Reading a nanobody interface, swap by swap

The starting design is a nanobody of 121 residues, and it has no well-defined predicted position on its target, a nucleotidyltransferase domain-containing protein from Hyphomicrobiaceae (possibly just one domain of it). All structures and outcomes here are computed, and none is a laboratory measurement.

Target: MQRADVMHLIKKLEPSIRALGASSVYLFGSTARDEASESSDVDILVDRAAPERLGFPEFFELEELLETALGVDIDLVTREALHPVLKAEIEQTAIRVL

Starting design: QVQLQESGGGLEQPGGSLRLSCATSGVDSYIASFGWYRQAPGKQRELVATFIGRTVPIYADFVEGRFTISRDNAKNTVYLQMNGLRPEDTAVYYCHAKVGDEATRRKFEYWGQGTQVTVSS

Backbone model:
Amino acid sequence: MQRADVMHLIKKLEPSIRALGASSVYLFGSTARDEASESSDVDILVDRAAPERLGFPEFFELEELLETALGVDIDLVTREALHPVLKAEIEQTAIRVL
Amino acid sequence: QVQLQESGGGLEQPGGSLRLSCATSGVDSYIASFGWYRQAPGKQRELVATFIGRTVPIYADFVEGRFTISRDNAKNTVYLQMNGLRPEDTAVYYCHAKVGDEATRRKFEYWGQGTQVTVSS
């Protein structure tokens, strides 16, 4: 799935994404580099609107919303959940969508 | 132990209407999505409409405003009101739910047995 298509679909979902407690959404990985195949999962980084937002139920709903709308598997992570070894690289190369 | 039971399919004329129902039982966990897919002969199963948690319903583009999904939480039932039916809507319609398991943090999919919708040409 092409990066531009993913960004367009995510932008259409902005009100729903914010209602679930997300403040920012980024692409990383192969989709952000526009190197993804049709079968590639989409790597998505999300920030919480506030520390108490986007708990397990809202995170689960957000993941389902994005998978359903994009029609592909996604790997959804919060900034706090990034593996420490990769965090700096991902933060420097991620592409902001919202 | 989760079970989904569809009803309301049948034969209809172009431009007609049908209302599908799907009742759930055995769900004691969080329902992440609850809605409808369809499969026409020779085609892959495709989304029609679904609720994501408590958010606004999602519809496939081909629905074009003709179908409306609704939910009765007291009866654990989801409905699909189908108006403006076309021959290409002919398919088996499946109720679908994804249920979250908090202990494993995984989603599990459940499907009904399907209900046939046939729109004559």

Residues are numbered sequentially along each chain, without an antibody numbering scheme. Every swap is in the binder, usually in one of its binding loops, CDR1 to CDR3. Each new design is compared with the working design, the best so far.

1. Problem: K107 sits in CDR3 and has no reliable contacts, since the binder's placement is unresolved. K107->F: keep or toss, binding-wise? Solution: Toss; predicted binding worsens. The aromatic ring brings no settled pose, so contacts cannot explain the cost of replacing the positive charge.

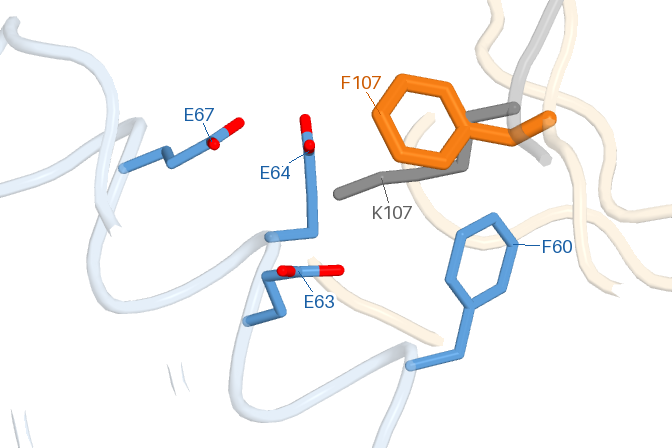
K107->F near target F60, E63, E64 and E67, with the old side chain gray, the new one orange and target residues blue. The close-ups each come from a single predicted structure, whose polar contacts are dashed; some don't hold up in repeat predictions, and the text doesn't count them.

2. Problem: Y30 in CDR1 and V99 in CDR3 have no known partners yet. If we make Y30->V + V99->I, do we lose affinity? Solution: Yes, predicted affinity falls. The placement is still uncertain, and we cannot tell whether removing the ring or enlarging the valine is responsible.

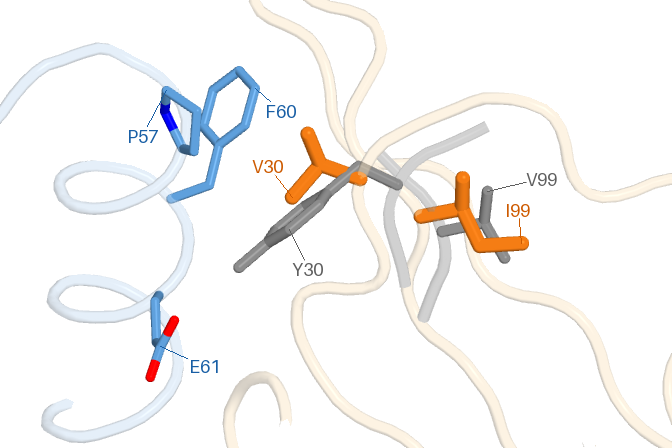
Y30->V + V99->I, with target P57, F60 and E61.

3. Problem: K98 and G100, both in CDR3, also lack dependable contacts. Consider K98->R + G100->L. Does it raise, lower, or preserve binding to the target? Solution: It raises predicted binding, and this becomes the working design. A pose emerges in which R98 lies against target E64 and forms a salt bridge with it, while L100 rests on target F60. Pairing opposite charges and covering an aromatic ring are both plausible gains, though their shares cannot be separated.

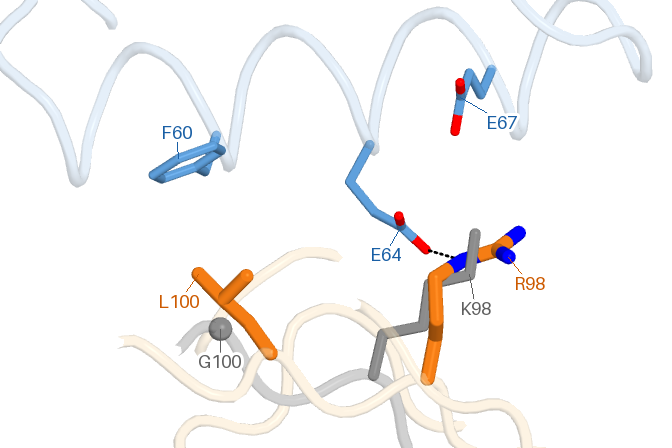
K98->R + G100->L, with target F60, E64 and E67.

4. Problem: A32 in CDR1 touches target E64. Does A32->L weaken the interaction between binder and target? Solution: No, the modelled interaction tightens greatly, and the swap joins the working design. L32 reaches target F60 and E61 as well as E64. It probably fills space that alanine leaves empty, between the phenylalanine ring and the carbon stems of the glutamates. The gain comes even though binder K107 loses a salt bridge to target E64.

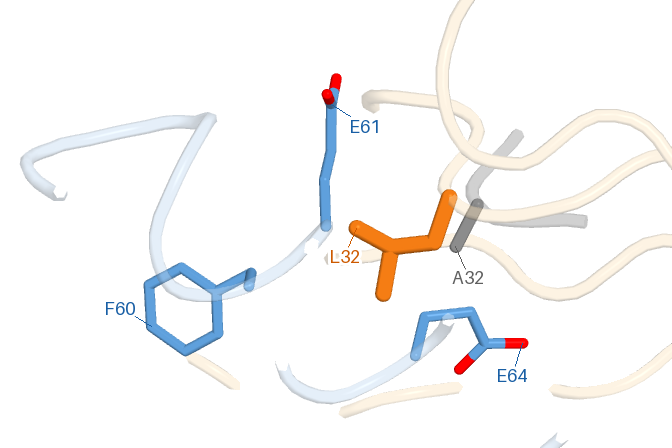
A32->L, with target F60, E61 and E64.

5. Problem: S33 in CDR1 touches and hydrogen-bonds to target E64, and I52 in CDR2 nestles against target E61, E64 and L65. Does S33->H + I52->K sacrifice binding strength? Solution: Yes, a great deal of predicted strength is lost, and the binder no longer has a clear placement. Histidine may be too bulky for the serine's spot, or lysine may put a charge where nonpolar packing is needed. Nearby glutamates do not guarantee that a positive residue will help.

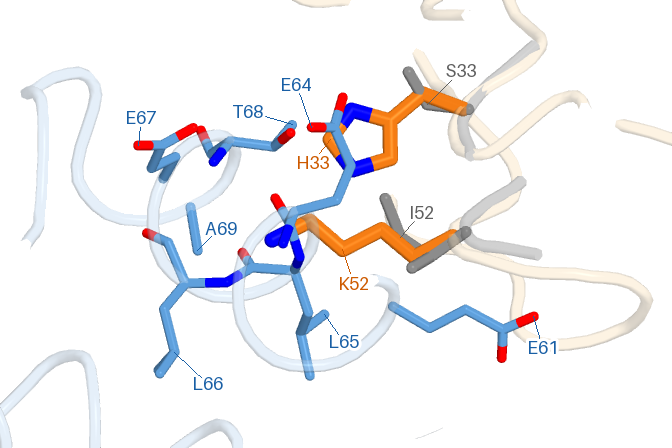
S33->H + I52->K laid onto the earlier design's pose, with target E61, E64, L65 and neighboring residues.

6. Problem: R98 in CDR3 lies against target E64 and pairs with its charge. Should I prioritize R98->L when choosing which binders to make? Solution: No, deprioritize it; predicted binding falls steeply. L98 still touches target E64 but cannot form the salt bridge, which suggests that the charge matters here. Elsewhere, binder R105 gains target F56, while framework L47 leaves target T68 and framework D61 loses its salt bridge to target K12.

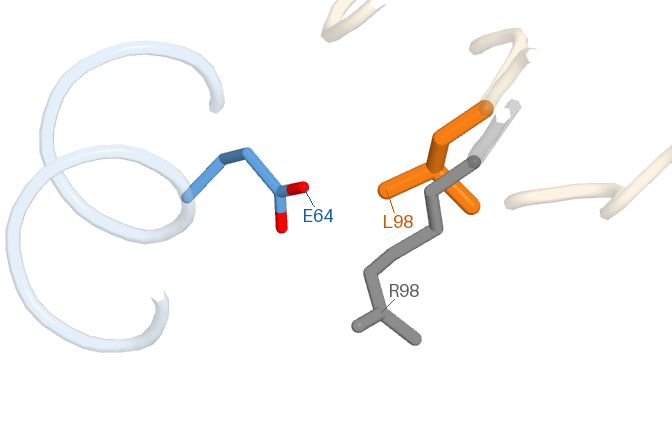
R98->L, with target E64.

7. Problem: L32 in CDR1 covers target F60, E61 and E64, and L100 in CDR3 covers target F56 and F60. L32->D + L100->K: keep or toss? Solution: Toss; computed binding is much worse, with no trustworthy pose. Both leucines around target F60 become charged, and the aspartate would also face two glutamates. Either change could be enough to disrupt the fit.

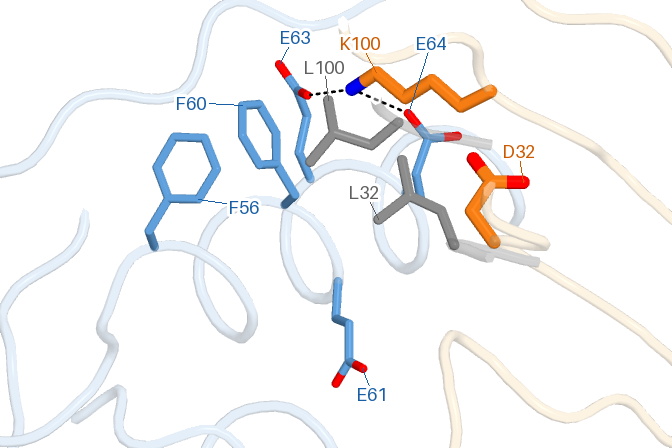
L32->D + L100->K, with target F56, F60, E61, E63 and E64.

8. Problem: R105 in CDR3 leans on target F60. If we make R105->V, do we lose affinity? Solution: No, predicted affinity is about the same, and the working design retains R105. V105 also touches target F60, so this contact seems to need neither arginine's charge nor its length.

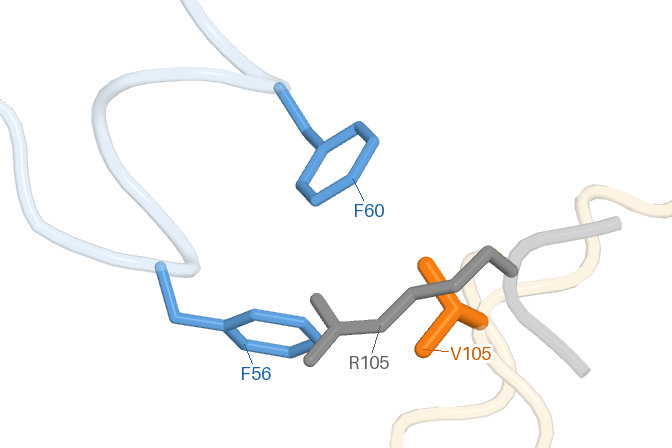
R105->V, with target F56 and F60.

9. Problem: I52 in CDR2 meets target E61, E64 and L65, while L100 in CDR3 meets target F56 and F60. Consider I52->L + L100->Y. Does it raise, lower, or preserve binding? Solution: It lowers predicted binding sharply, and the pose becomes uncertain. Both swaps retain largely hydrophobic side chains, so shape may be the issue: leucine branches differently from isoleucine, and tyrosine needs more room than leucine. Neither is tested alone.

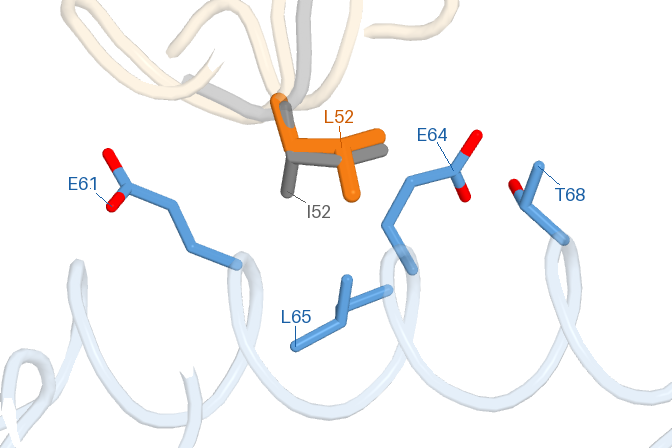
I52->L, with target E61, E64, L65 and T68.

10. Problem: S33 in CDR1 hydrogen-bonds to target E64, and E102 in CDR3 rests against target F56. Does S33->T + E102->R weaken the interaction? Solution: Yes, the modelled interaction is much weaker. T33 still touches target E64 but loses the hydrogen bond, and R102 stays on target F56. Binder K107 gains a salt bridge to target E64, while binder L47 leaves target T68. Threonine's extra methyl may misalign the hydroxyl, although the charge reversal at 102 could also be responsible.

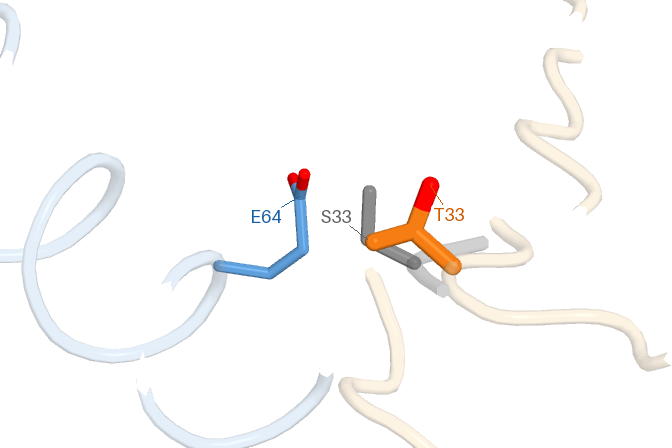
S33->T, with target E64.

11. Problem: L32 in CDR1 sits among target F60, E61 and E64. Does L32->E sacrifice binding strength? Solution: Yes, predicted strength drops heavily, and the binder has no settled position. This single swap shows how sensitive the site is. The likely cause is a negative charge placed between two target glutamates, together with the loss of nonpolar cover for the ring.

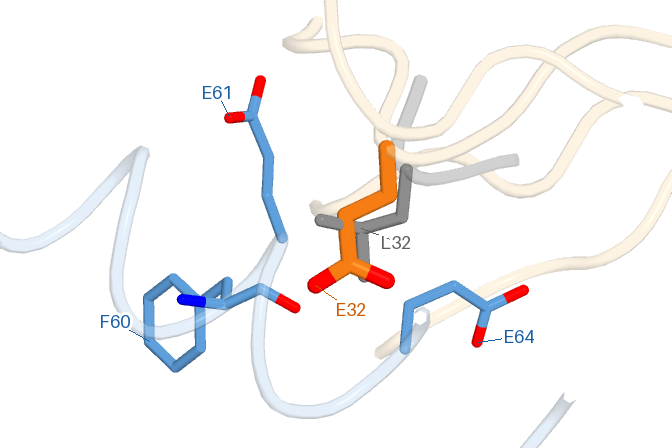
L32->E, with target F60, E61 and E64.

12. Problem: Again we start from L32 and its contacts with target F60, E61 and E64. Should I prioritize L32->T? Solution: No; expected binding falls a long way. T32 reaches only target E64, much as alanine did. Binder I58 also loses target T68, and binder R105 loses target F60. Being uncharged is apparently not enough, and threonine is probably too short and polar to fill the space.

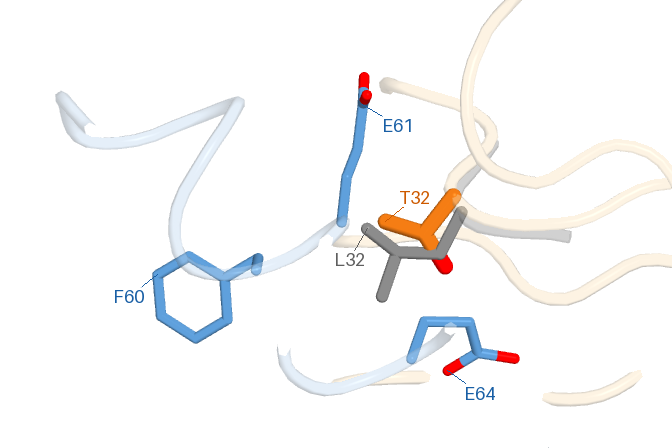
L32->T, with target F60, E61 and E64.

13. Problem: Binder P57 in CDR2 has no consistent target contact, and K107 in CDR3 forms a salt bridge with target E63. P57->I + K107->R: keep or toss? Solution: Keep; predicted binding improves, and both swaps enter the working design. R107 pairs with target E63, E64 and E67, while I57 makes no lasting contact. Arginine's broad charged tip plausibly suits this acidic cluster better than lysine's, but removing the proline could also help indirectly by changing the loop.

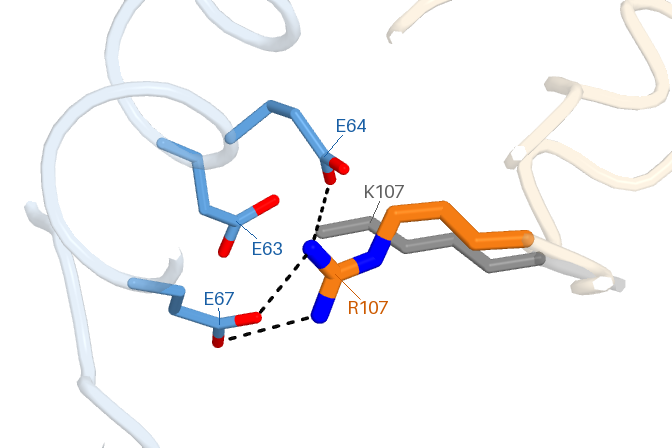
K107->R, with target E63, E64 and E67.

14. Problem: V56 in CDR2 only grazes target S16, L20 and L65, and V99 in CDR3 has no regular partner. If we make V56->T + V99->I, do we lose affinity? Solution: No, computed affinity is essentially unchanged, and the working design stays as it is. T56 brushes target S16 and L65, and I99 still has no steady contact. Binder I58 and R105 pick up target A69 and F56 respectively, while binder I52 loses target E61 and binder D61 loses its bridge to target K12. Modest swaps at such peripheral positions seem to be tolerated.

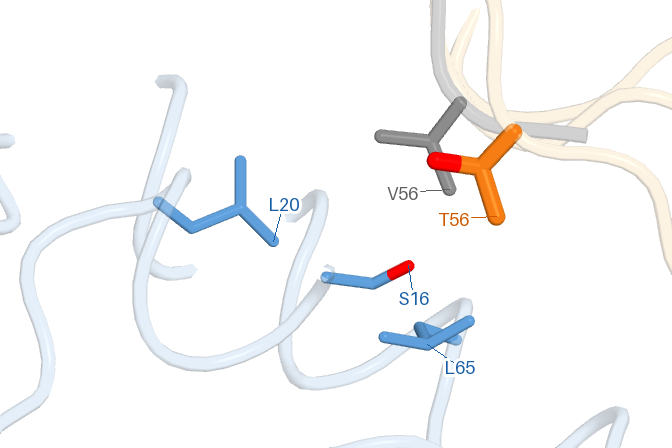
V56->T, with target S16, L20 and L65.

15. Problem: In CDR2, G53 lightly brushes target E61, and I58 lies on target L65 and T68. Consider G53->S + I58->F. Does it raise, lower, or preserve binding? Solution: It lowers predicted binding substantially. S53 touches and hydrogen-bonds to target E61, but binder I52 loses that residue, and F58 contacts target L13 and A69 in place of isoleucine's partners. Either larger side chain may displace the loop. A new hydrogen bond does not ensure a better interface.

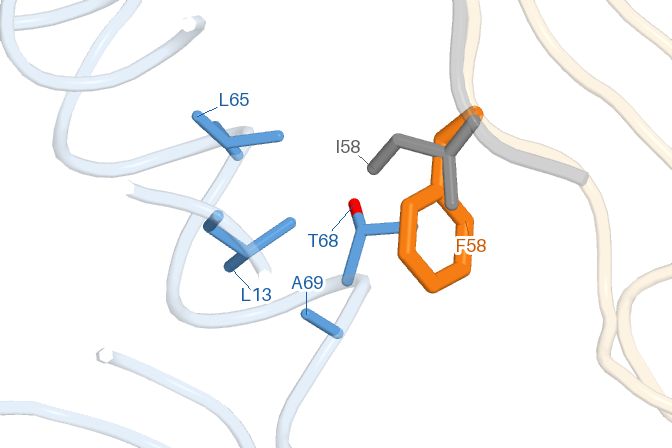
I58->F, with target L13, L65, T68 and A69.

16. Problem: In CDR1, Y30 lies against target F56, P57 and E61 and hydrogen-bonds to E61, while L32 covers target F60, E61 and E64. Does Y30->R + L32->S weaken the interaction? Solution: Yes, the predicted weakening is large. R30 only skims target P57 and E61, and S32 retains just target E64. Binder E102 loses target F56, though binder I58 gains target A69. The likely problem is that CDR1 no longer covers either target phenylalanine.

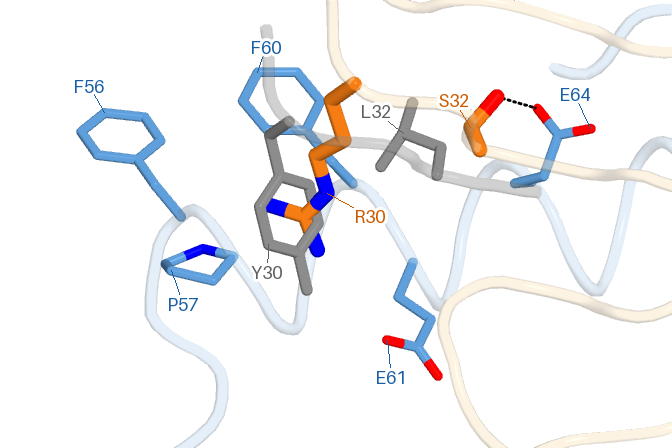
Y30->R + L32->S, with target F56, P57, F60, E61 and E64.

17. Problem: Y30 in CDR1 combines contact with target F56, P57 and E61 with a hydrogen bond to E61. Does Y30->R alone sacrifice binding strength? Solution: Yes, predicted strength falls, though less than with L32->S alongside it. R30 touches target P57 and forms a salt bridge with target E61, but misses target F56. Binder I58, R105 and R107 gain contacts, while binder I52 loses target E61 and binder D61 loses its bridge to target K12. The new charge pair apparently cannot replace tyrosine's broad ring.

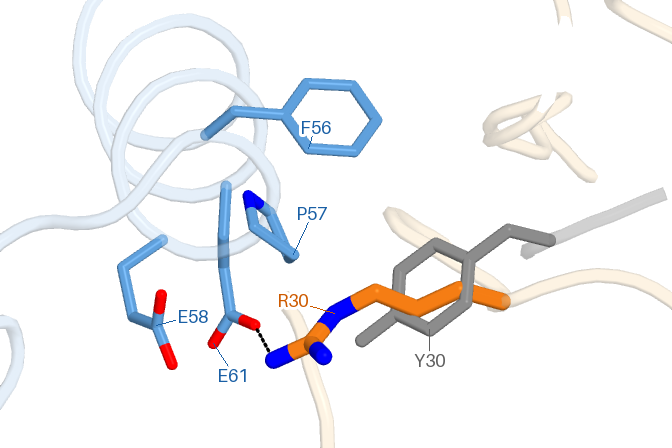
Y30->R, with target F56, P57, E58 and E61.

18. Problem: L32 in CDR1 spans target F60, E61 and E64. Should I prioritize L32->H? Solution: No; modelled binding is far poorer. H32 keeps target F60 and E61 but not E64. Binder Y30 stops packing against target P57 and E61, and binder I52 loses target E61, although binder I58 and R105 gain target A69 and F56. The flat, polar ring may disturb its neighbors, so size alone does not seem to reproduce leucine's fit.

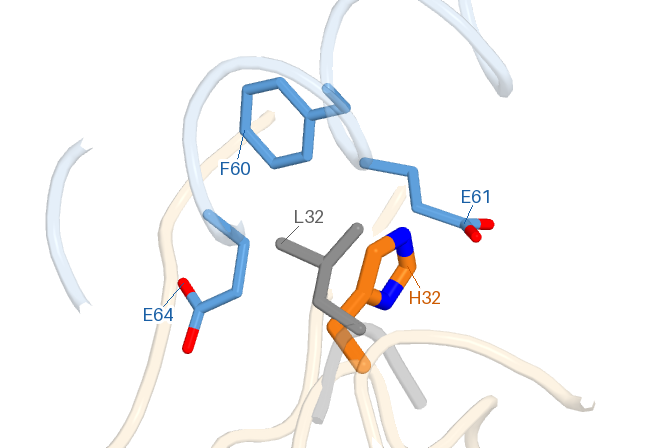
L32->H, with target F60, E61 and E64.

19. Problem: Y30 in CDR1 touches target F56, P57 and E61, hydrogen-bonding to the last, while G53 in CDR2 makes only glancing contact with target E61. Y30->I + G53->I: keep or toss? Solution: Toss; predicted binding worsens greatly. I30 retains only target P57, and I53 presses against target E61. Binder L47, I52 and I58 lose target T68, E61 and L65 respectively, while binder I58 and R105 gain target A69 and F56. Losing the tyrosine's ring and hydroxyl could explain the result, as could crowding at 53.

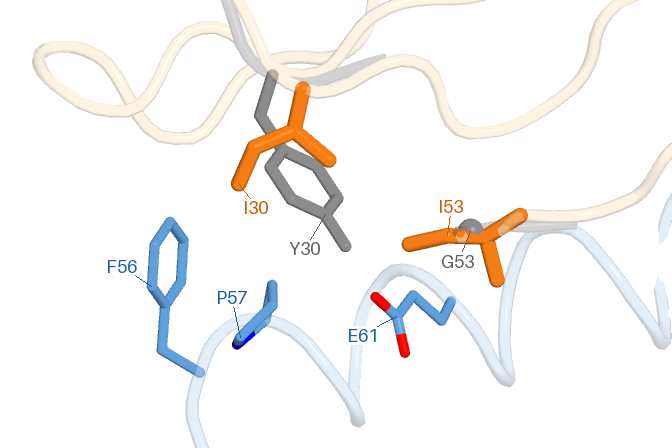
Y30->I + G53->I, with target F56, P57 and E61.

The best design overall is design 13, which carries A32->L + P57->I + K98->R + G100->L + K107->R. Its predicted binding is far better than that of the starting design, though its modelled interface is only moderately confident.

Final design: QVQLQESGGGLEQPGGSLRLSCATSGVDSYILSFGWYRQAPGKQRELVATFIGRTVIIYADFVEGRFTISRDNAKNTVYLQMNGLRPEDTAVYYCHARVLDEATRRRFEYWGQGTQVTVSS

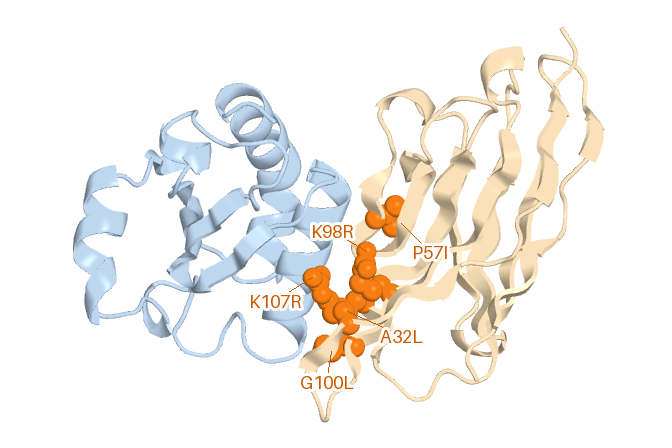
The whole final complex, with the target pale blue, the binder pale orange and side chains that differ from the start shown as orange spheres.

What does this target want from a binder? The site is mostly helical, with an aromatic patch, target F56 and F60, beside an acidic stretch, target E61, E63, E64 and E67. The predictions favor covering the patch with well-fitting hydrophobic side chains. Leucine at binder position 32 has the clearest support, outperforming alanine, glutamate, threonine and histidine in single swaps. Binder Y30 adds a ring and a hydrogen bond to target E61, and binder L100 covers both phenylalanines, though it is never changed alone.

For the acidic stretch, the predictions favor arginine at binder 98, paired with target E64, and probably at 107, where it reaches three glutamates. Paired swaps give more tentative support to retaining binder S33 for its hydrogen bond, the small G53, and I52 and I58 against target L65. Framework L47 and D61 extend the interface to target T68 and K12. Binder positions 56, 99 and 105 look more forgiving, at least toward the swaps tried.

The predictions disfavor charged, small or polar residues at binder 32, removing the charge at 98, and giving up the ring at 30. A new salt bridge or hydrogen bond is not expected to pay for itself if it costs the close packing around it.